The target is the bacterial molybdopterin synthase sulfur carrier subunit.

Target sequence: MKVNVLAFGIAKEIVGGSTVEVELTSDATVGELRAELEEQYPRLAQLASFMIAVNNEYAVADNALQQRDEIAIIPPVSGG

Starting antibody Fv, numbered sequentially along each chain: VH: EVKLHQSGAELVNPGASVKISCKAPGYNISLFFLEWVKQRPGHGLEWIGEIFAGFGYINYNEKFKDKATFTADTSSNTAYMQLSSLTSDDSAVYYCAKAGSGYWGQGTTVTVSS VL: DIELTQSPSSMYASLGERVTITCKASQDIQNYLNWFQQKPGKSPKTLIYHLSNLVDGVPSRFSGSGSGQDYSLIISSLEFEDMGIYYCLQRFSDPKTFGGGTKLELK

All structures and binding effects here are model predictions, and experiments might show something different.

## Trial 1

The first variant combined heavy Phe52Leu/Tyr57Phe/Gly100Arg with light Phe92Tyr. Heavy Phe52 had packed against target Met51, Glu57 and Tyr58, heavy Tyr57 against target Ile74, and light Phe92 against target Ser18 and Thr19; heavy Gly100 grazed target Asn56. Predicted binding shifted sharply for the worse. No reliable pose emerged, leaving the cause unresolved.

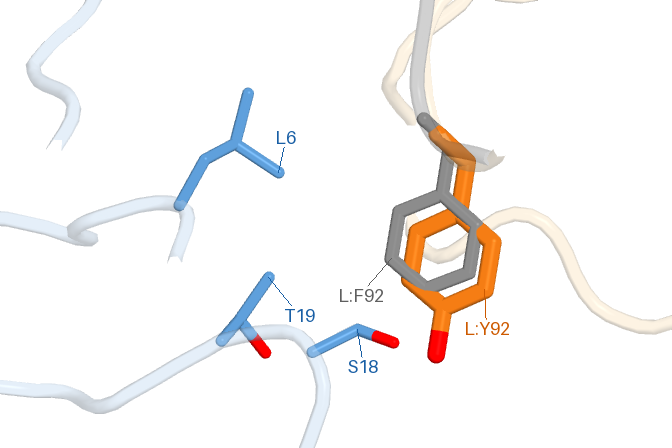
Light Phe92Tyr near target Leu6, Ser18 and Thr19, with the old side chain gray, the new one orange and target residues blue. These views use one predicted model apiece and draw its polar contacts as dashes; only those that persist from model to model count as bonds in the text.

## Trial 2

Heavy Phe33Ser and light Tyr32His replaced rings that lay against target Met51, Asn56 and Ile74, and target Leu6, Thr19 and Glu70, respectively. Swapped into the starting design, they severely impaired predicted binding. The complex could not be modelled confidently, but smaller, more polar residues plausibly sacrificed hydrophobic packing.

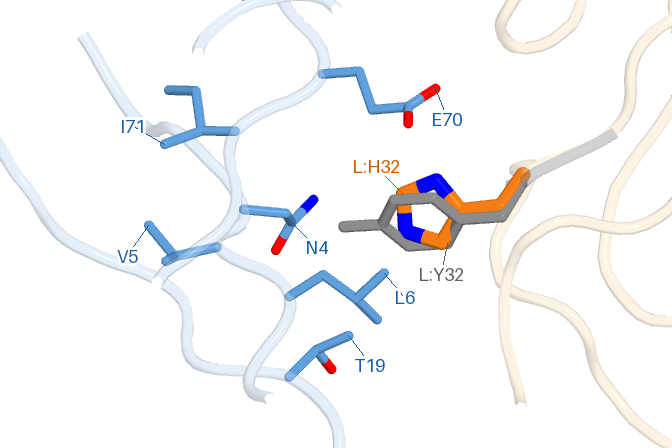
Light Tyr32His, overlaid on the earlier pose, near target Leu6, Thr19 and Glu70.

## Trial 3

Heavy Leu31Gln was paired with light Lys96Phe. The leucine packed and made a backbone hydrogen bond with target Tyr58; the lysine only brushed target Phe8. Predicted binding was essentially flat, and the starting design remained the current lead. Glutamine kept the backbone bond but lost the packing, while the new ring met target Phe8 and light Asp94 gained a salt bridge to target Lys12. Gains and losses may have cancelled.

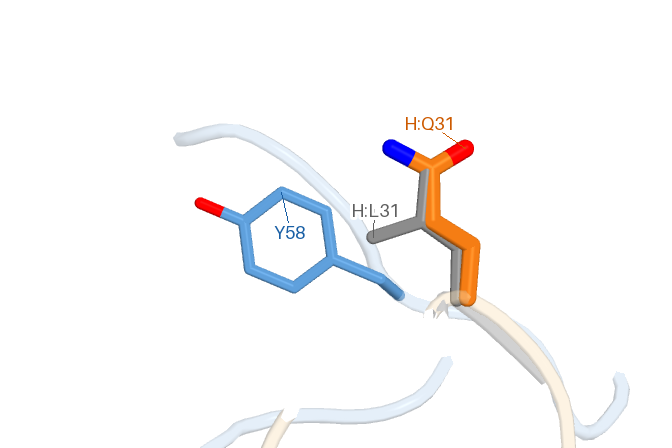
Heavy Leu31Gln beside target Tyr58.

## Trial 4

Heavy Leu31Ile/Phe33Tyr/Phe52Asp altered residues covering target Met51, Asn56, Glu57, Tyr58 and Ile74, while light Tyr49Ser removed a ring grazing target Asn55. Computed binding worsened greatly, with no dependable pose. One possible cause was the aspartate, a negative charge facing greasy target Met51 and acidic Glu57.

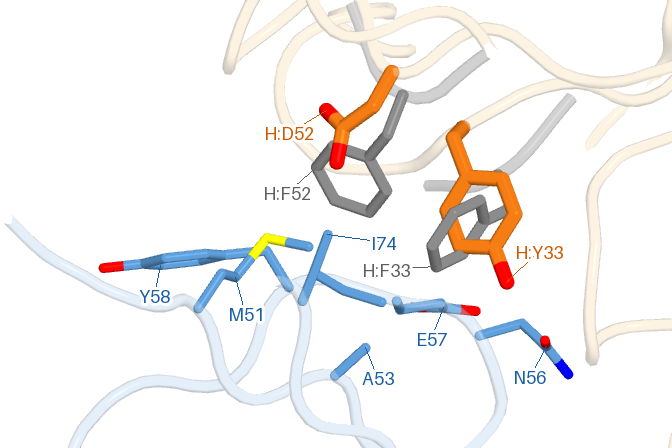
Heavy Phe33Tyr/Phe52Asp, overlaid on the earlier pose, near target Met51, Asn56, Glu57 and Tyr58.

## Trial 5

Light Tyr32Trp/Tyr49Arg changed the tyrosine resting on target Leu6, Thr19 and Glu70 and the framework tyrosine near target Asn55. The pair was predicted to reduce affinity. Tryptophan lost the Thr19 contact, and arginine only skimmed target Asn55 and Glu70, suggesting that neither extra bulk nor charge found a good fit.

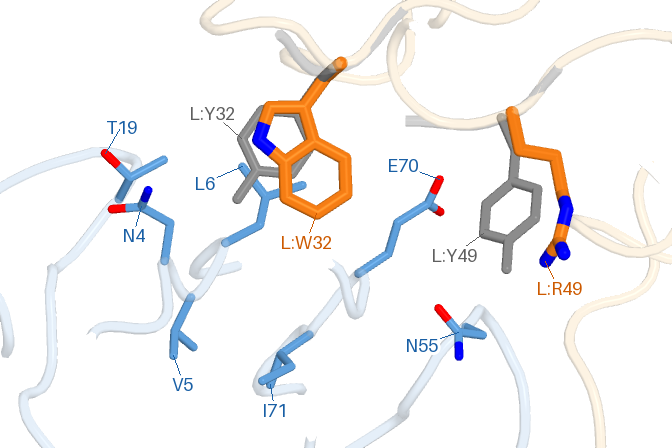
Light Tyr32Trp/Tyr49Arg near target Leu6, Thr19, Asn55 and Glu70.

## Trial 6

Heavy Phe32His/Phe55Asp/Tyr57Leu/Gly100Tyr came next. Heavy Phe55 had spanned target Phe50, Met51, Ile74, Pro75 and Pro76; the other three touched target Glu57, Ile74 and, faintly, Asn56, respectively. The net effect was a large drop in predicted binding. No trustworthy pose resulted, although burying aspartate against a nonpolar patch would probably be costly.

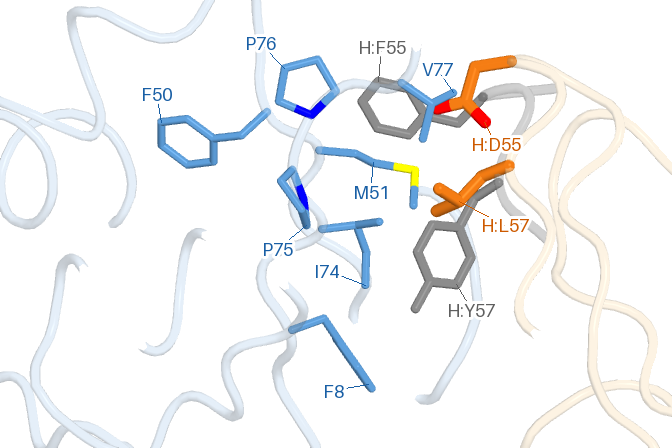
Heavy Phe55Asp/Tyr57Leu, overlaid on the earlier pose, near target Met51, Ile74, Pro75 and Pro76.

## Trial 7

Heavy Ile58Thr changed a residue without lasting target contact, and light Lys96Asn shortened the side chain brushing target Phe8. Together they shifted predicted binding unfavorably. Neither new residue engaged the target steadily, and so small a contact change hardly explained the decline.

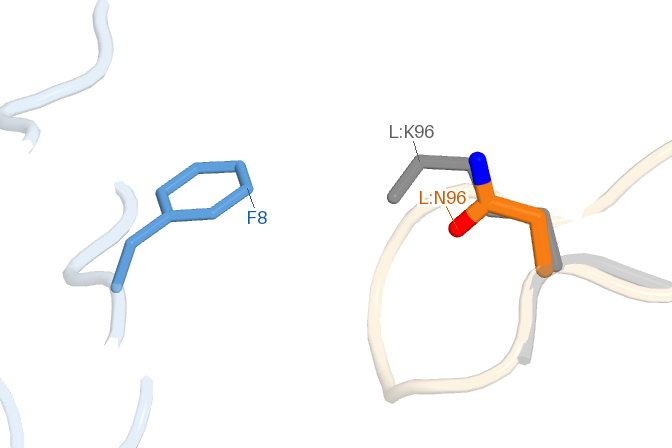
Light Lys96Asn near target Phe8.

## Trial 8

Heavy Phe33Leu/Phe55Tyr/Ala99Gly accompanied light Ser52Asp. Both phenylalanines had reached target Met51 and Ile74, the alanine touched target Asn56, and the serine had no steady partner. Introduced into the current lead, these mutations impaired modelled binding. Leucine retained only target Asn56, tyrosine only target Met51, and aspartate found no partner. Lost packing probably outweighed new hydrogen bonds, including the glycine's to target Asn56.

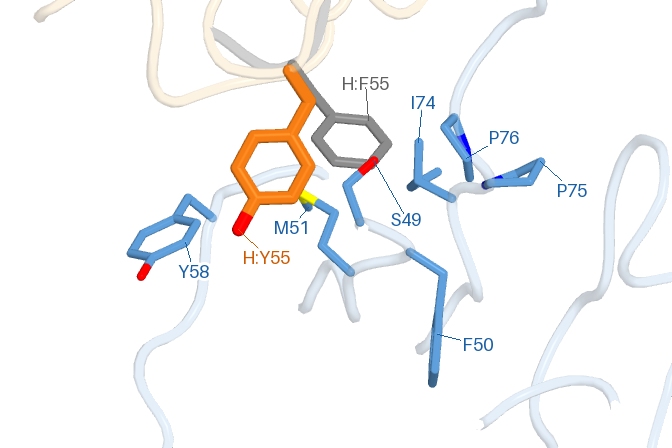
Heavy Phe55Tyr near target Met51, Ile74, Pro75 and Pro76.

## Trial 9

Heavy Phe32Ser, at a position touching target Glu57, was combined with light Ser52Asp, at one without stable contact. Predicted binding went up, and this variant became the current lead. The new serine still touched Glu57, while light Asp52 formed a salt bridge and a backbone hydrogen bond with target Arg68. That charge pair, absent in trial 8, was a likely contributor, though neither mutation was tested alone.

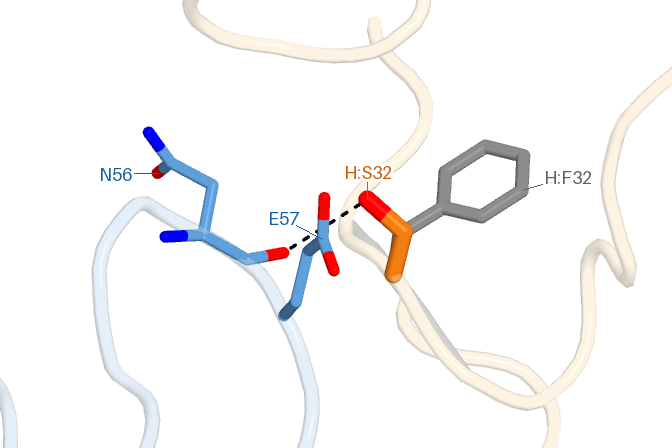
Heavy Phe32Ser beside target Asn56 and Glu57.

## Trial 10

Heavy Phe55Met/Ala99Pro replaced the ring on the target's Met51 and Ile74–Pro76 patch and the alanine against target Asn56. Computed binding worsened markedly. Methionine lost target Phe50 and Pro75, while proline still touched Asn56. Thinner packing or a constrained heavy CDR3 backbone could have been responsible.

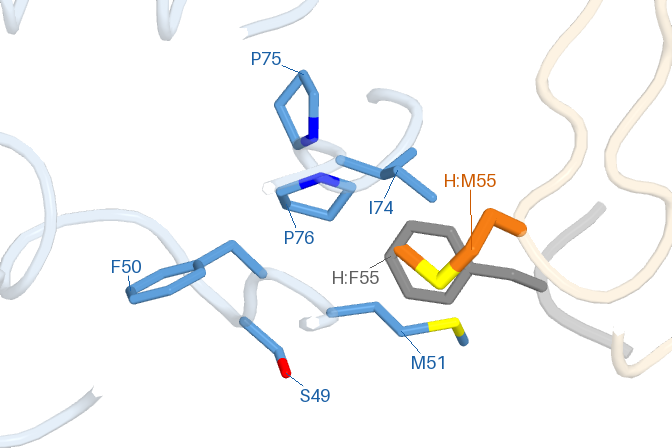
Heavy Phe55Met near target Phe50, Met51 and Ile74–Pro76.

## Trial 11

Heavy Ser32Phe/Phe33Leu/Ala99Gly was joined by light Asp52Ser. The heavy residues had contacted target Asn56, Glu57 and Ile74, and the aspartate held target Arg68. The set was predicted to be strongly affinity-reducing. The salt bridge vanished, leucine again missed Ile74, and the new phenylalanine and glycine made only glancing contacts. These losses probably compounded.

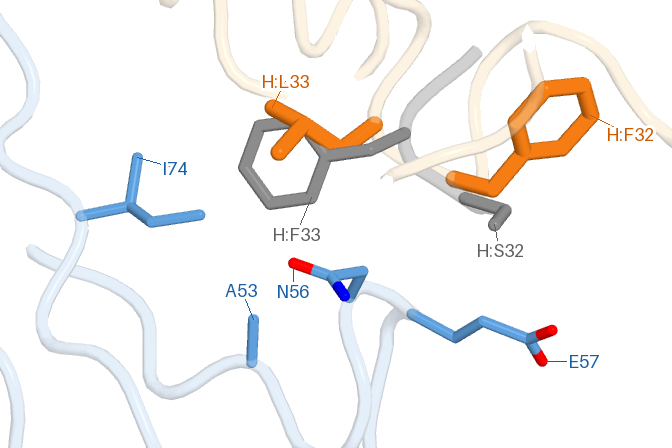
Heavy Ser32Phe/Phe33Leu near target Asn56, Glu57 and Ile74.

## Trial 12

Heavy Gly54Leu added a side chain where there was no steady contact, and light Gln30Asn shortened a residue hydrogen-bonded to target Thr19. Their overall effect was to reduce predicted binding. Leucine reached target Tyr58, but heavy Phe55 slipped off target Pro75 and Pro76. Asparagine barely met Thr19, apparently too short to keep the bond.

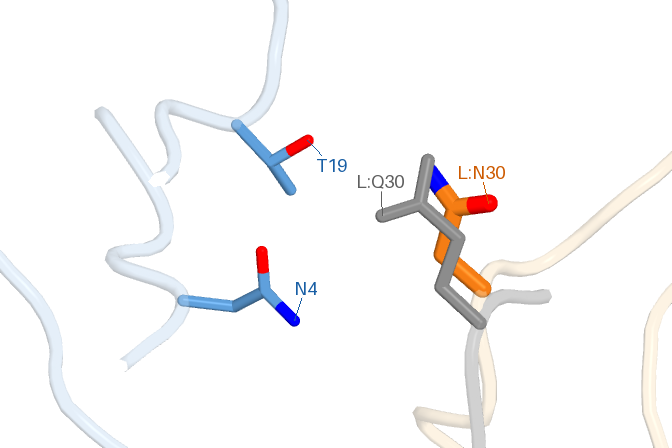
Light Gln30Asn near target Asn4 and Thr19.

## Trial 13

Heavy Leu31Lys/Phe55Asn/Ile58Leu was tested with light Gln30Asn. Heavy Leu31 had engaged target Tyr58, heavy Phe55 the Met51 patch, and light Gln30 target Thr19; heavy Ile58 had no regular partner. Placed in the current lead, they shifted predicted binding very unfavorably. Without a credible pose, the loss could not be traced to particular contacts.

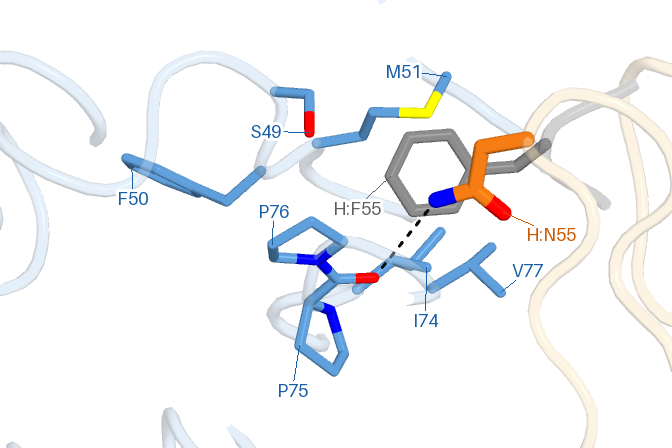
Heavy Phe55Asn near target Met51 and Ile74–Val77.

## Trial 14

Heavy Leu31Arg/Phe33Tyr/Phe52Val and light Tyr49Ile altered side chains covering target Met51, Asn55 through Tyr58, and Ile74. The exchange badly impaired computed binding and gave no convincing pose. As in trial 4, disturbing several neighboring hydrophobic contacts may have been too much.

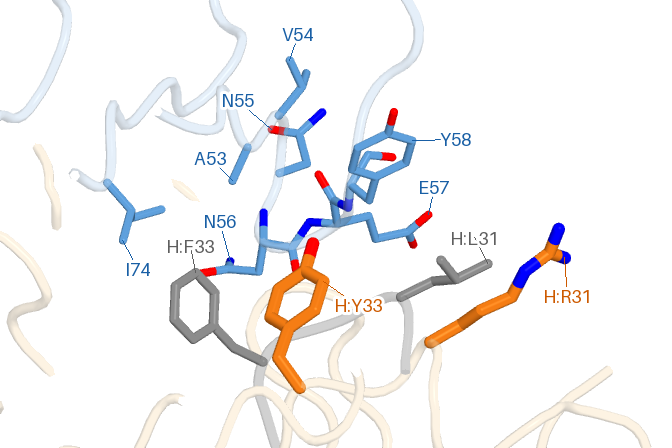
Heavy Leu31Arg/Phe33Tyr, overlaid on the earlier pose, near target Asn56, Tyr58 and Ile74.

## Trial 15

Heavy Phe55Asn and light Gln30Asn were tried by themselves, replacing the ring on the target's Met51 patch and the hydrogen-bond partner of target Thr19. Predicted binding was far down. Heavy Asn55 touched target Met51 and Val77 and bonded to the Pro75 backbone, but the Thr19 bond disappeared and heavy Tyr57 left target Phe8. The new bond apparently could not repay the losses.

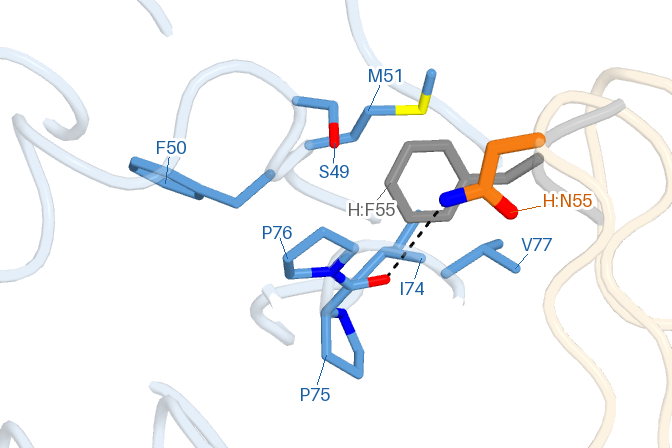
Heavy Phe55Asn beside target Met51, Pro75 and Val77.

## Trial 16

Heavy Ser32Phe/Phe55Asn was combined with light Pro95Gln/Lys96His. The serine had touched target Glu57 and the phenylalanine the Met51 patch, while neither light residue had a steady partner in the current lead. Predicted binding improved, and the mutations were kept.

Heavy Asn55 packed against target Met51 and Pro76 and hydrogen-bonded to the backbone of target Ile74, Pro75 and Val77. Light His96 settled against target Phe8; heavy Phe32 only grazed the target, and light Gln95 stayed clear. Unlike in trial 15, light Gln30 was retained and the asparagine bonded more extensively, which may explain the contrast, though no single mutation could be credited.

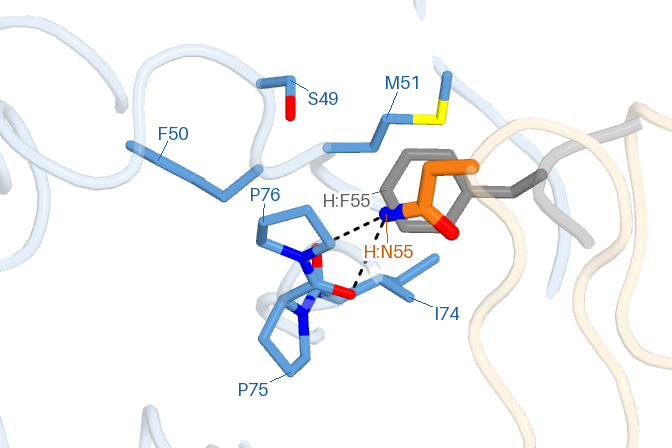
Heavy Phe55Asn near target Met51, Ile74, Pro75 and Pro76.

## What the predictions favor

The best design came from trial 16 and carried heavy Phe55Asn and light Ser52Asp/Pro95Gln/Lys96His relative to the start. It was predicted to bind far better than the starting design, with moderate confidence in its interface.

Final sequence: VH: EVKLHQSGAELVNPGASVKISCKAPGYNISLFFLEWVKQRPGHGLEWIGEIFAGNGYINYNEKFKDKATFTADTSSNTAYMQLSSLTSDDSAVYYCAKAGSGYWGQGTTVTVSS VL: DIELTQSPSSMYASLGERVTITCKASQDIQNYLNWFQQKPGKSPKTLIYHLDNLVDGVPSRFSGSGSGQDYSLIISSLEFEDMGIYYCLQRFSDQHTFGGGTKLELK

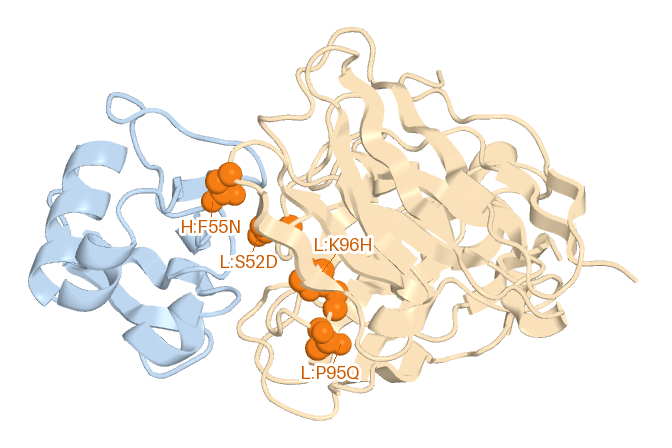
The final complex, with the target pale blue, the binder pale orange and side chains differing from the start as orange spheres.

The predictions favor aromatic cover for target Phe8, Met51, Tyr58 and Ile74, supplied by heavy Phe33, Phe52 and Tyr57 and light His96, and for target Leu6, Ser18 and Thr19, supplied by light Tyr32 and Phe92. Heavy positions 31 and 33 add backbone bonds to target Tyr58 and Asn56. Heavy position 55 suits either phenylalanine for packing or, in the right surroundings, asparagine bonding to the target backbone.

Complementary charges complete the interface: light Asp52, Arg91 and Asp94 face target Arg68, Glu70 and Lys12, and heavy Lys98 faces target Glu57. The predictions argue against shortening light Gln30, replacing heavy Phe33, heavy Phe52 or light Tyr32, and putting aspartate against the Met51 patch, although each warning rests on mutations tested in combination.